The target is a bacterial 8-oxo-dGTP diphosphatase.

Target sequence: MDKHSLKIKIAVLAYFEKDGKVLLQKRKNTGWRDGWYGLVAGHVDEAEPYKLALCREIKEEAGVDVLEEDLEFSHFLSIPAKISDCDRQFFYFTVKKWDGEPFNMEPDKCFELAWFDKLSLPENLIPVVKSGLDKMLAGEKYSEFGWEEGYTERS

Starting binder: QPDFGAAERYRRRTAMALDFLRRLARRFRGDPERFREAVEQVLEQTREKDREFYEILKALYEALIQ

Modelled complex:
């Protein structure tokens, strides 16, 4: 086994902002953090460019078209295996332009898509997602979540 | 100068609606009631938020169930 190989799962996350509000989706029937808000997001498939993956996830989950050139990288978040089955990397992208109003395209896996004042985000926003979002909004490009000794995810 | 933006938008919306119906049909294979309910929820949401998509999805869905 190659000592320099590492299993990582990569997620791409979409930050939509309109009139000072952020688009969030409420999870349903996923088996993890159901009833909690997150960003429109998904895992990158093998051999799939990150921006292409995010355009695909936005279309599938929110029913809007976004071009790759309208995605701007905003933040990277490093997450250790101890809060999931493997190390994870979250790539946050700002969606600079989109066509149409986002709506819930996956009603069996999502309770709602809703706009929240970015200065008053819901208390049930998934902590790891919120961590990266807060850092991104502060202008940071890089952060780490959950690496300290004894960290446990709260319910 | 030709404006192909509207025609391209319509094609993308049609492709999105077809993909949605295919994905939901696969997800709810053997459960036509849940398939119908999920499609109808999206139709209800889009009627006011995205009229073009609503009309496309409605037409495709009606053709599918006839």
């Amino acid at each position: 086994m190659d000592k320099h190989s590492l299993k990582i799962k990569i997620a791409v996350l979409a930050y939509f902002e309109k009139d000072g509000k952020v688009l969030l989706q409420k999870r349903k029937n996923t088996g993890w953090r159901d009833g909690w808000y997150g960003l429109v997001a998904g895992h990158v498939d093998e051999a799939e460019p990150y921006k292409l993956a995010l355009c695909r996830e936005i279309k599938e989950e929110a029913g809007v078209d976004v071009l790759e050139e309208d995605l701007e990288f905003s933040h990277f978040l490093s997450i250790p295996a101890k809060i999931s089955d493997c190390d994870r990397q979250f790539f946050y992208f700002t969606v600079k332009k989109w066509d149409g109003e986002p709506f819930n395209m996956e009603p069996d896996k999502c309770f709602e898509l809703a706009w929240f004042d970015k200065l008053s985000l819901p208390e049930n926003l998934i902590p790891v997602v919120k961590s990266g979002l807060d850092k991104m909004l502060a202008g940071e490009k890089y952060s780490e979540f959950g690496w300290e000794e004894g960290y446990t995810e709260r319910s | 100068q030709p404006d192909f933006g509207a025609a391209e938008r319509y094609r993308r919306r049609t492709a999105m609606a077809l993909d949605f119906l295919r994905r939901l049909a696969r997800r709810f294979r053997g459960d036509p009631e849940r398939f119908r309910e999920a499609v109808e929820q999206v139709l209800e949401q889009t009627r006011e938020k995205d009229r073009e998509f609503y009309e496309i999805l409605k037409a495709l869905y009606e053709a599918l169930i006839q």

Every verdict on binding comes from a predicted interface, with structures and outcomes alike computed rather than measured.

## Variant 1: Arg12→Met

Arg12→Met, in the binder's first helix, is predicted to be unfavorable for binding. The arginine only grazes the target's Asp65 and Leu67, yet with methionine the binder cannot be placed reliably. Perhaps a positive charge near Asp65 helps even without close contact. Our template, meaning the best design so far, remains the starting binder.

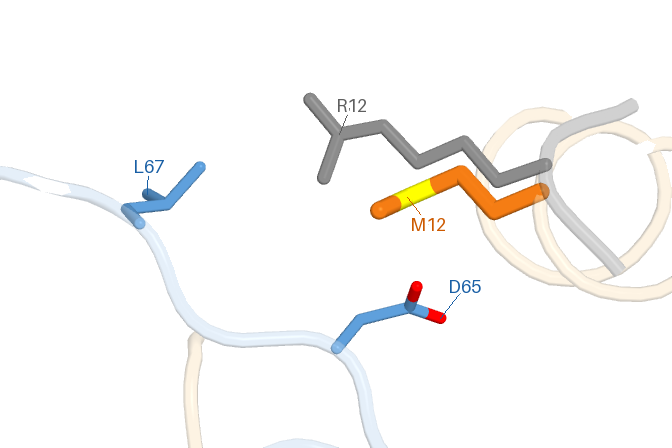
Arg12→Met, with the old side chain in gray, the new one in orange, and target residues Asp65 and Leu67 in blue. Dashes in these pictures mark polar contacts in a single prediction; some don't hold up in repeat predictions, and the text doesn't count them.

## Variant 2: Arg13→Gln

The Arg13→Gln variant's predicted binding falls far short of the template's. Arg13 hydrogen-bonds to the target's backbone at Gly63 and Asp99, both in loops. The variant has no dependable pose, but we can suspect that glutamine, shorter and uncharged, fails to span those two sites.

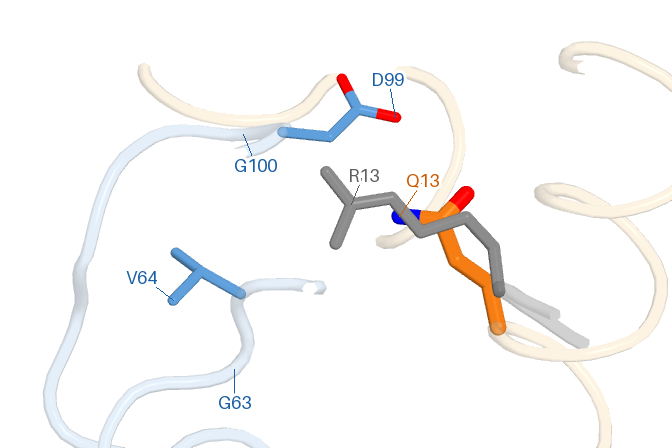
Arg13→Gln beside the target's Gly63, Val64, Asp99 and Gly100.

## Variant 3: Arg23→Leu

If we made Arg23→Leu, binding would be expected to suffer badly. This first-helix arginine lies against the target's Glu60 and forms a salt bridge with its Glu106. Leucine offers no charge to either acid, which may be why no clear binding mode emerges.

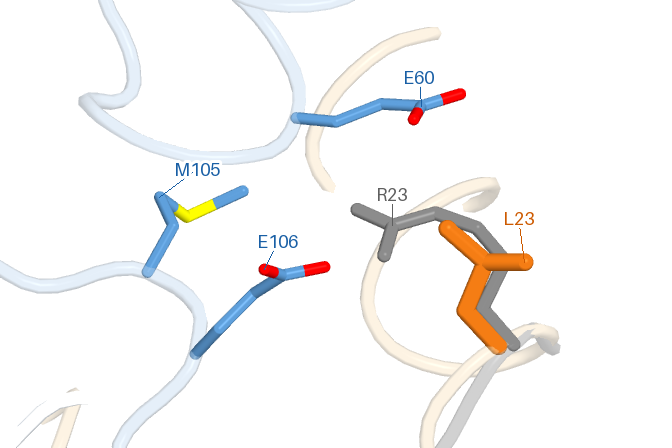
Arg23→Leu, laid onto the template's pose, with the target's Glu60, Met105 and Glu106.

## Variant 4: Arg12→Glu

Arg12→Glu is computed to be strongly unfavorable for binding. The template's light contact with the target's Asp65 and Leu67 gives way to an uncertain pose. Reversing the charge plausibly turns attraction to Asp65 into repulsion.

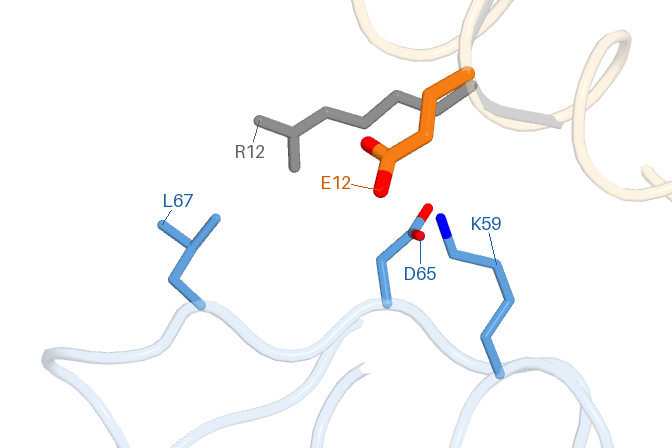
Arg12→Glu, overlaid on the template's pose, near the target's Lys59, Asp65 and Leu67.

## Variant 5: Phe53→Val

In predicted binding, the Phe53→Val variant greatly underperforms the template. Phe53, in the binder's third helix, rests on the target's Phe103 and Met105, a hydrophobic patch among acidic loop residues. We have no trustworthy structure with valine, but it is probably too short to cover that patch.

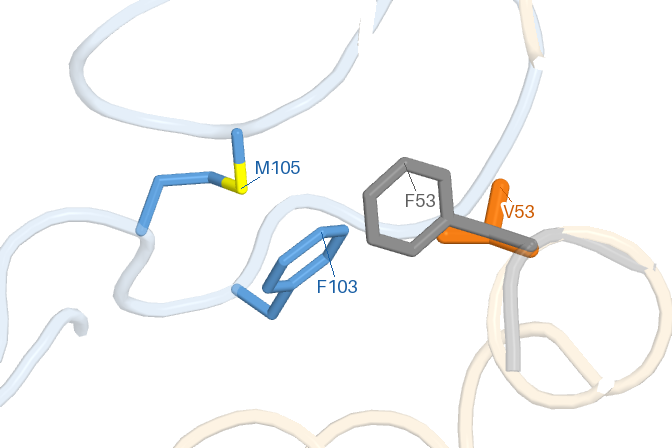
Phe53→Val, laid onto the template's pose, with the target's Phe103 and Met105.

## Variant 6: Arg12→Tyr

With Arg12→Tyr, we would expect binding to be severely compromised. Where arginine brushes the target's Asp65 and Leu67, tyrosine leaves the complex without a settled arrangement. Lost charge and a bulky ring may both matter, though such faint contacts hardly explain so large a drop.

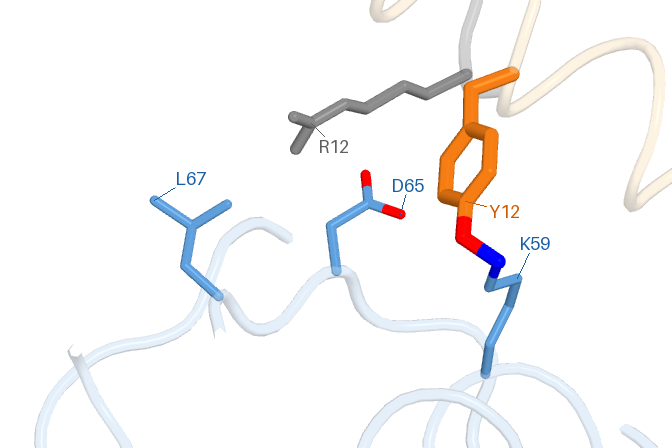
Arg12→Tyr near the target's Lys59, Asp65 and Leu67.

## Variant 7: Met16→Arg

Met16→Arg is unfavorable for modelled binding. From the middle of the first helix, methionine fits against the target's Lys59, Gly63 and Met105, while arginine yields no convincing pose. The target has many acids nearby, but this particular spot seems to prefer a flexible nonpolar chain to a positive charge beside Lys59.

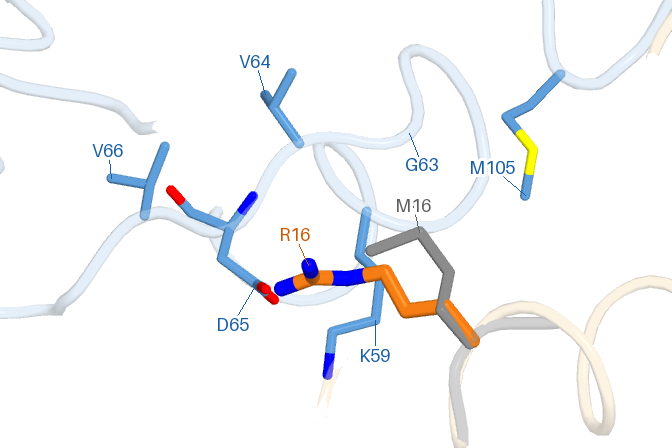
Met16→Arg, overlaid on the template's pose, among target residues including Lys59, Gly63 and Met105.

## Variant 8: Leu24→Tyr

The Leu24→Tyr variant far outperforms the template in predicted binding. Leucine, in the first helix, makes no lasting contact with the target. Tyrosine reaches the target's Glu106 and Asp108, lying against both and hydrogen-bonding to Asp108. Its ring likely supplies the reach, and its hydroxyl a partner for the carboxylate.

Elsewhere, binder Arg9 and Arg23 lose their salt bridges to target Asp99 and Glu106, respectively, and binder Arg13 loses its hydrogen bond to the target's Gly63 backbone. The new contacts apparently outweigh all that, and this variant becomes the template.

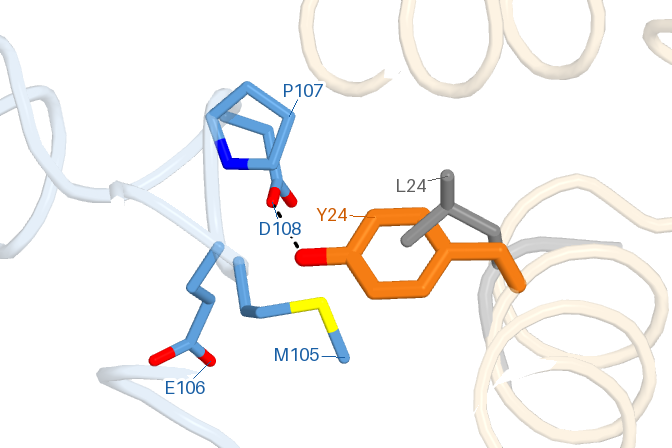
Leu24→Tyr beside the target's Met105, Glu106, Pro107 and Asp108.

## Variant 9: Asp3→Tyr

If we add Asp3→Tyr, binding is predicted to improve greatly. The aspartate, in the loop at the binder's N terminus, has no steady partner on the target. Tyrosine nestles against the target's Leu67, Asp70, Lys97, Trp98 and Asp99, with hydrogen bonds to Asp70 and the Leu67 backbone. Next door, the binder's Phe4 gains contact with the target's Asp65, Leu67 and Asp99.

Trading a negative charge for a ring that can hydrogen-bond seems to anchor this loop on an acidic surface. The template now carries both Tyr3 and Tyr24.

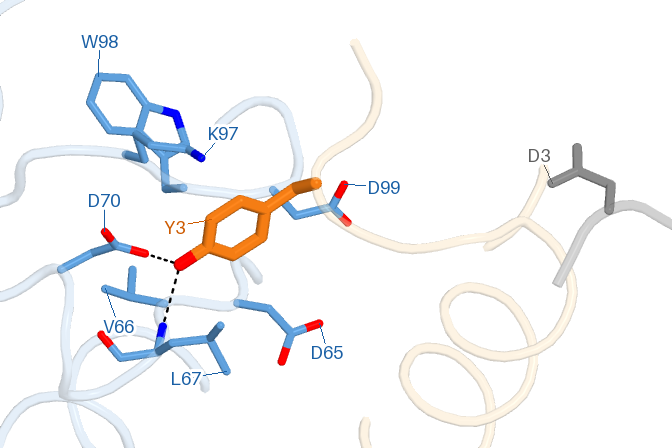
Asp3→Tyr, with the old binder laid onto the new pose, among target residues including Leu67, Asp70, Lys97, Trp98 and Asp99.

## Variant 10: Arg12→Lys + Phe20→Ile

Arg12→Lys + Phe20→Ile is predicted to be highly unfavorable for binding. In the current template, Arg12 leans on the target's Asp65 and forms a salt bridge with it, while Phe20, on the same helix, covers the target's Met105. The variant cannot be positioned with confidence. Lysine keeps the charge and isoleucine stays hydrophobic, so shape may matter, but we cannot tell which substitution does the damage.

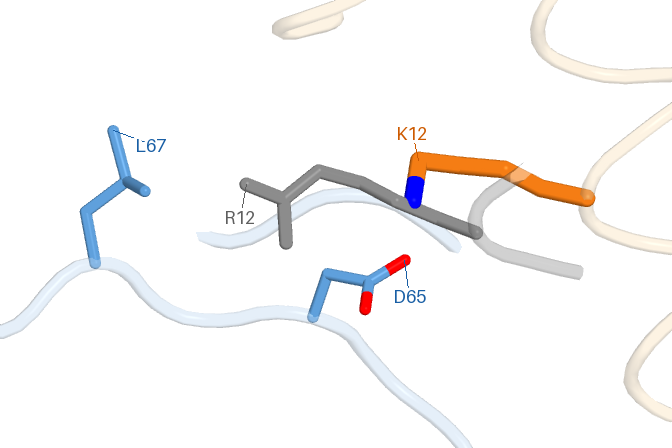
Arg12→Lys beside the target's Asp65 and Leu67.

## Variant 11: Arg12→Glu

With both tyrosines present, the Arg12→Glu variant's modelled binding trails the template's by a wide margin. Glutamate forms a salt bridge with the target's Lys59, but gives up the one with Asp65 and sits close to that acid. Binder Tyr3 rearranges its contacts, and binder Phe4 leaves the target's Leu67 and Asp99. The new salt bridge apparently cannot pay for the repulsion and the disturbed loop.

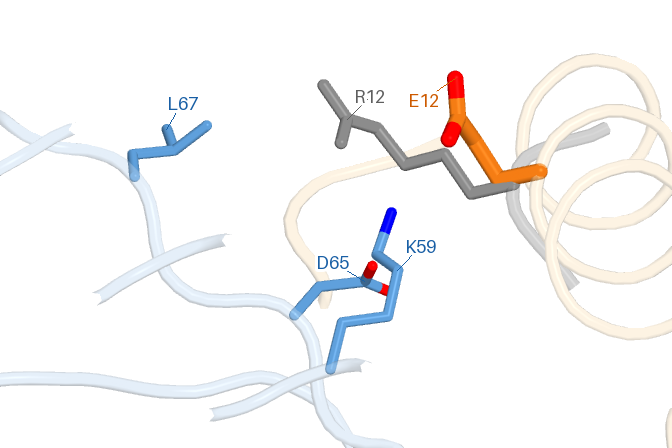
Arg12→Glu with the target's Lys59, Asp65 and Leu67.

## Variant 12: Arg12→Tyr + Phe53→His

Were we to make Arg12→Tyr + Phe53→His, predicted binding would be heavily compromised. We remove the charge that pairs with the target's Asp65, and offer its Phe103 and Met105 a smaller, more polar ring. No reliable pose results. Both binder positions have already been sensitive on their own, so either could be responsible.

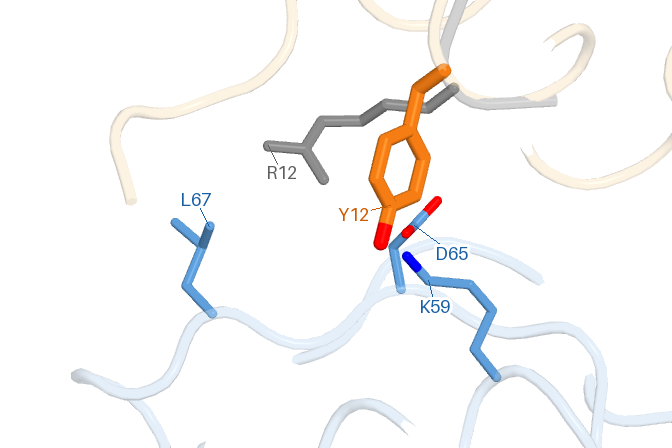
Arg12→Tyr, laid onto the template's pose, near the target's Lys59, Asp65 and Leu67.

## Variant 13: Met16→Tyr

Met16→Tyr is very unfavorable for computed binding. Tyrosine keeps methionine's contacts with the target's Lys59, Gly63 and Met105, and even adds a hydrogen bond to the Lys59 backbone. But look at the surroundings: binder Phe4 comes off target Leu67 and Asp99, and binder Arg12 no longer packs against target Asp65. The rigid ring may fit only by nudging other parts of the interface apart.

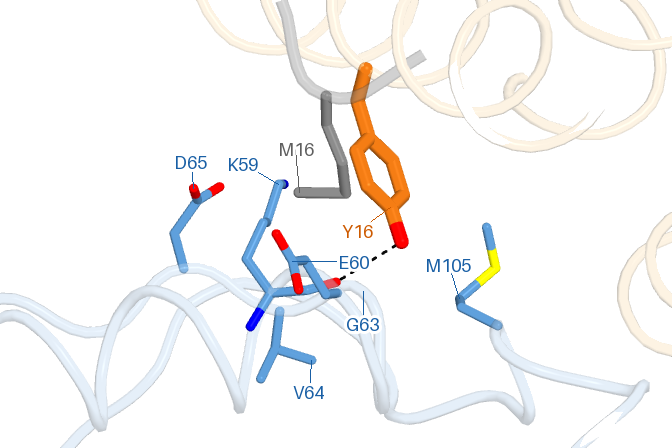
Met16→Tyr among target residues including Lys59, Gly63 and Met105.

## Variant 14: Gly5→Ser + Thr46→Ala

The Gly5→Ser + Thr46→Ala variant outperforms the template in predicted binding. Position 5, in the binder's loop, has no consistent target contact before or after. In the second helix, alanine touches the target's Phe103, as threonine does. Binder Lys49 gains contact with that ring and a salt bridge to target Glu101, while binder Gln45 loses its hydrogen bond to the target's Asn104 backbone.

Alanine may let the helix sit more comfortably, or serine may steady the loop. We cannot separate the two, and both go into the template.

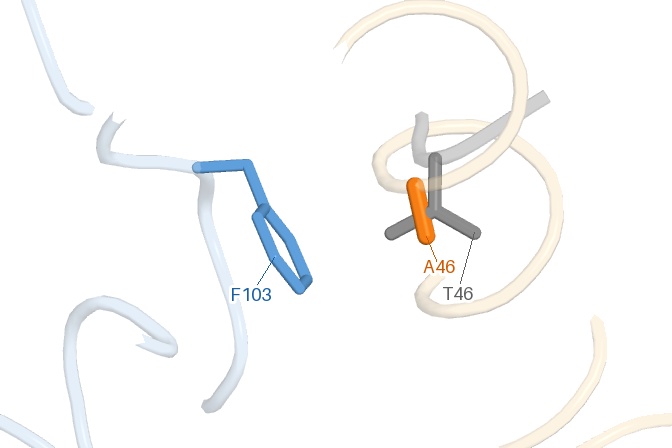
Thr46→Ala beside the target's Phe103.

## Variant 15: Gln45→Glu

If we made Gln45→Glu, we would expect binding to be essentially untouched. These similarly shaped side chains both lie against the target's Phe103 and Asn104, so the added charge seems to matter little. The template keeps glutamine.

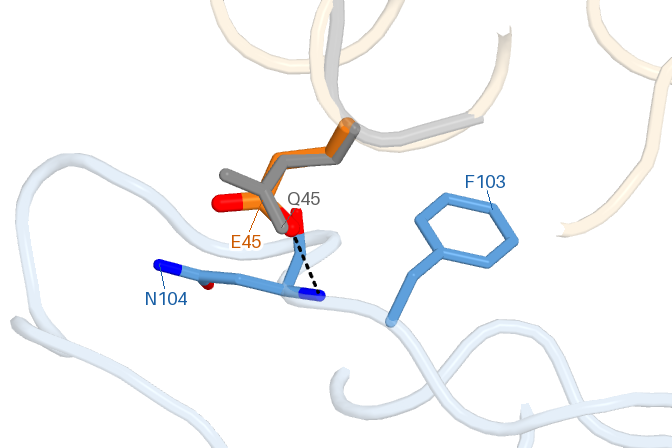
Gln45→Glu with the target's Phe103 and Asn104.

## Variant 16: Asp19→Asn

Asp19→Asn is predicted to be roughly neutral for binding. The first-helix aspartate sits near another negative charge, the target's Glu60, and asparagine merely skims that residue. Removing the like charge brings no clear gain, suggesting that any repulsion is mild. The template stays as it is.

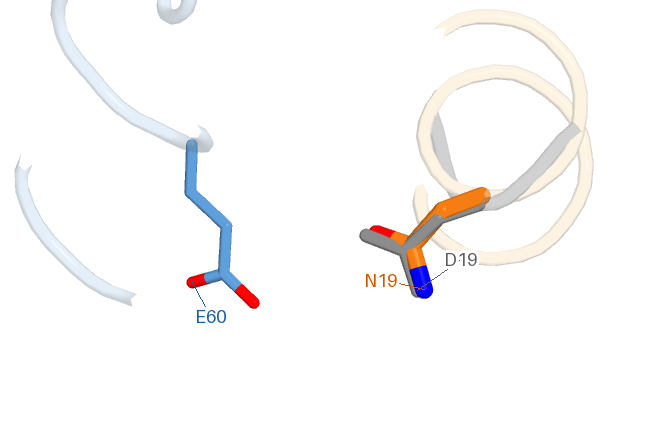
Asp19→Asn near the target's Glu60.

## Variant 17: Ala38→Ile

The Ala38→Ile variant's modelled binding parallels the template's. Alanine, in the second helix, scarcely reaches the target's Pro107, whereas isoleucine contacts both Pro107 and Asp108. The extra packing seems to add little, and we keep alanine.

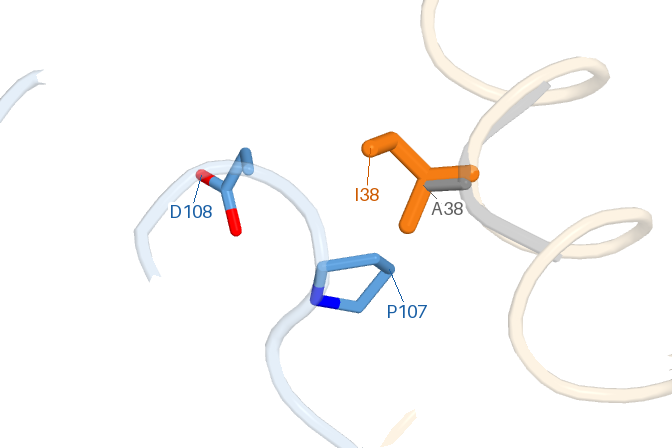
Ala38→Ile beside the target's Pro107 and Asp108.

## Variant 18: Arg13→Asn + Ala46→Trp

With Arg13→Asn + Ala46→Trp, binding would be expected to weaken sharply. In this template, Arg13 forms salt bridges with the target's Asp65 and Asp99, and asparagine holds on to neither. Tryptophan keeps alanine's contact with the target's Phe103 and adds Met105. Meanwhile, binder Tyr3 changes its contacts, binder Phe4 leaves target Leu67, and binder Arg23 loses its current salt bridge to target Glu60. Lost charge pairing and crowding by tryptophan are both plausible causes.

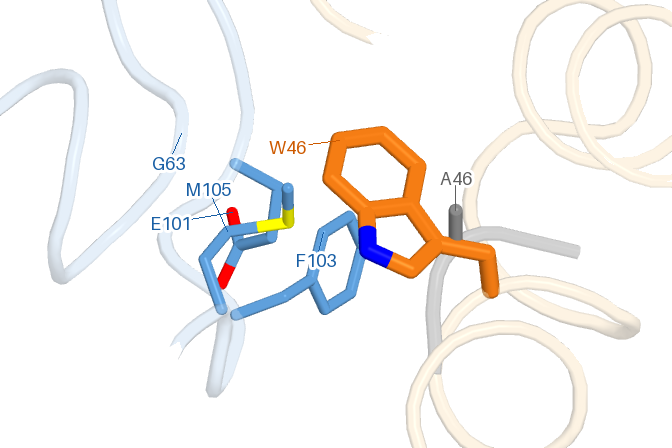
Ala46→Trp with the target's Gly63, Glu101, Phe103 and Met105.

## What this target wants

The best design overall is variant 14, which carries Asp3→Tyr + Gly5→Ser + Leu24→Tyr + Thr46→Ala. Its predicted binding is far better than the starting binder's, and its interface is modelled with confidence.

Final binder: QPYFSAAERYRRRTAMALDFLRRYARRFRGDPERFREAVEQVLEQAREKDREFYEILKALYEALIQ

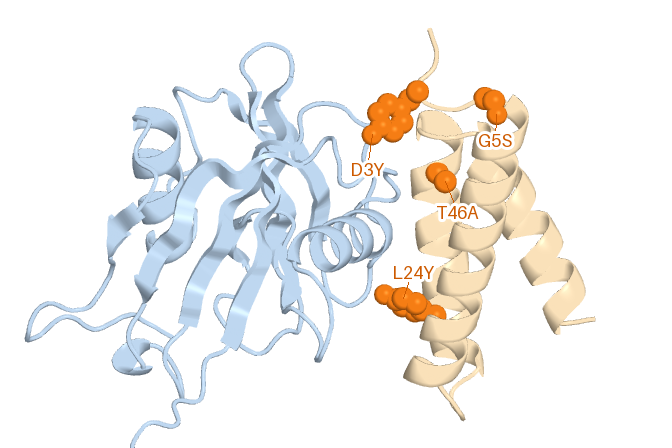
The whole final complex, with the target in pale blue, the binder in pale orange, and side chains that differ from the start as orange spheres.

So what do the predictions favor? First, they favor tyrosines at binder positions 3 and 24, where a ring can pack while a hydroxyl meets a target acid, Asp70 or Asp108 respectively. They also favor keeping arginines at 12, 13 and 23, which face the target's Asp65, Asp99 and Glu60. The binder's Arg9, Arg27 and Lys49 add further salt bridges, though no variant tests them directly.

Around the target's Phe103 and Met105, the predictions favor well-fitted hydrophobic side chains on the binder: flexible methionine at 16 and phenylalanine at 53. Phenylalanine at 20 and a small residue at 46 fit that picture, but the evidence for them comes only from paired substitutions. Binder positions 19, 38 and 45 tolerate the substitutions tried without a clear gain.

Finally, the predictions argue against removing or reversing the charges at binder positions 12, 13 and 23, shrinking the side chain at 53, or putting a positive charge or a bulky ring at 16. A new contact is no guarantee of better predicted binding, so always check what happens to the rest of the interface.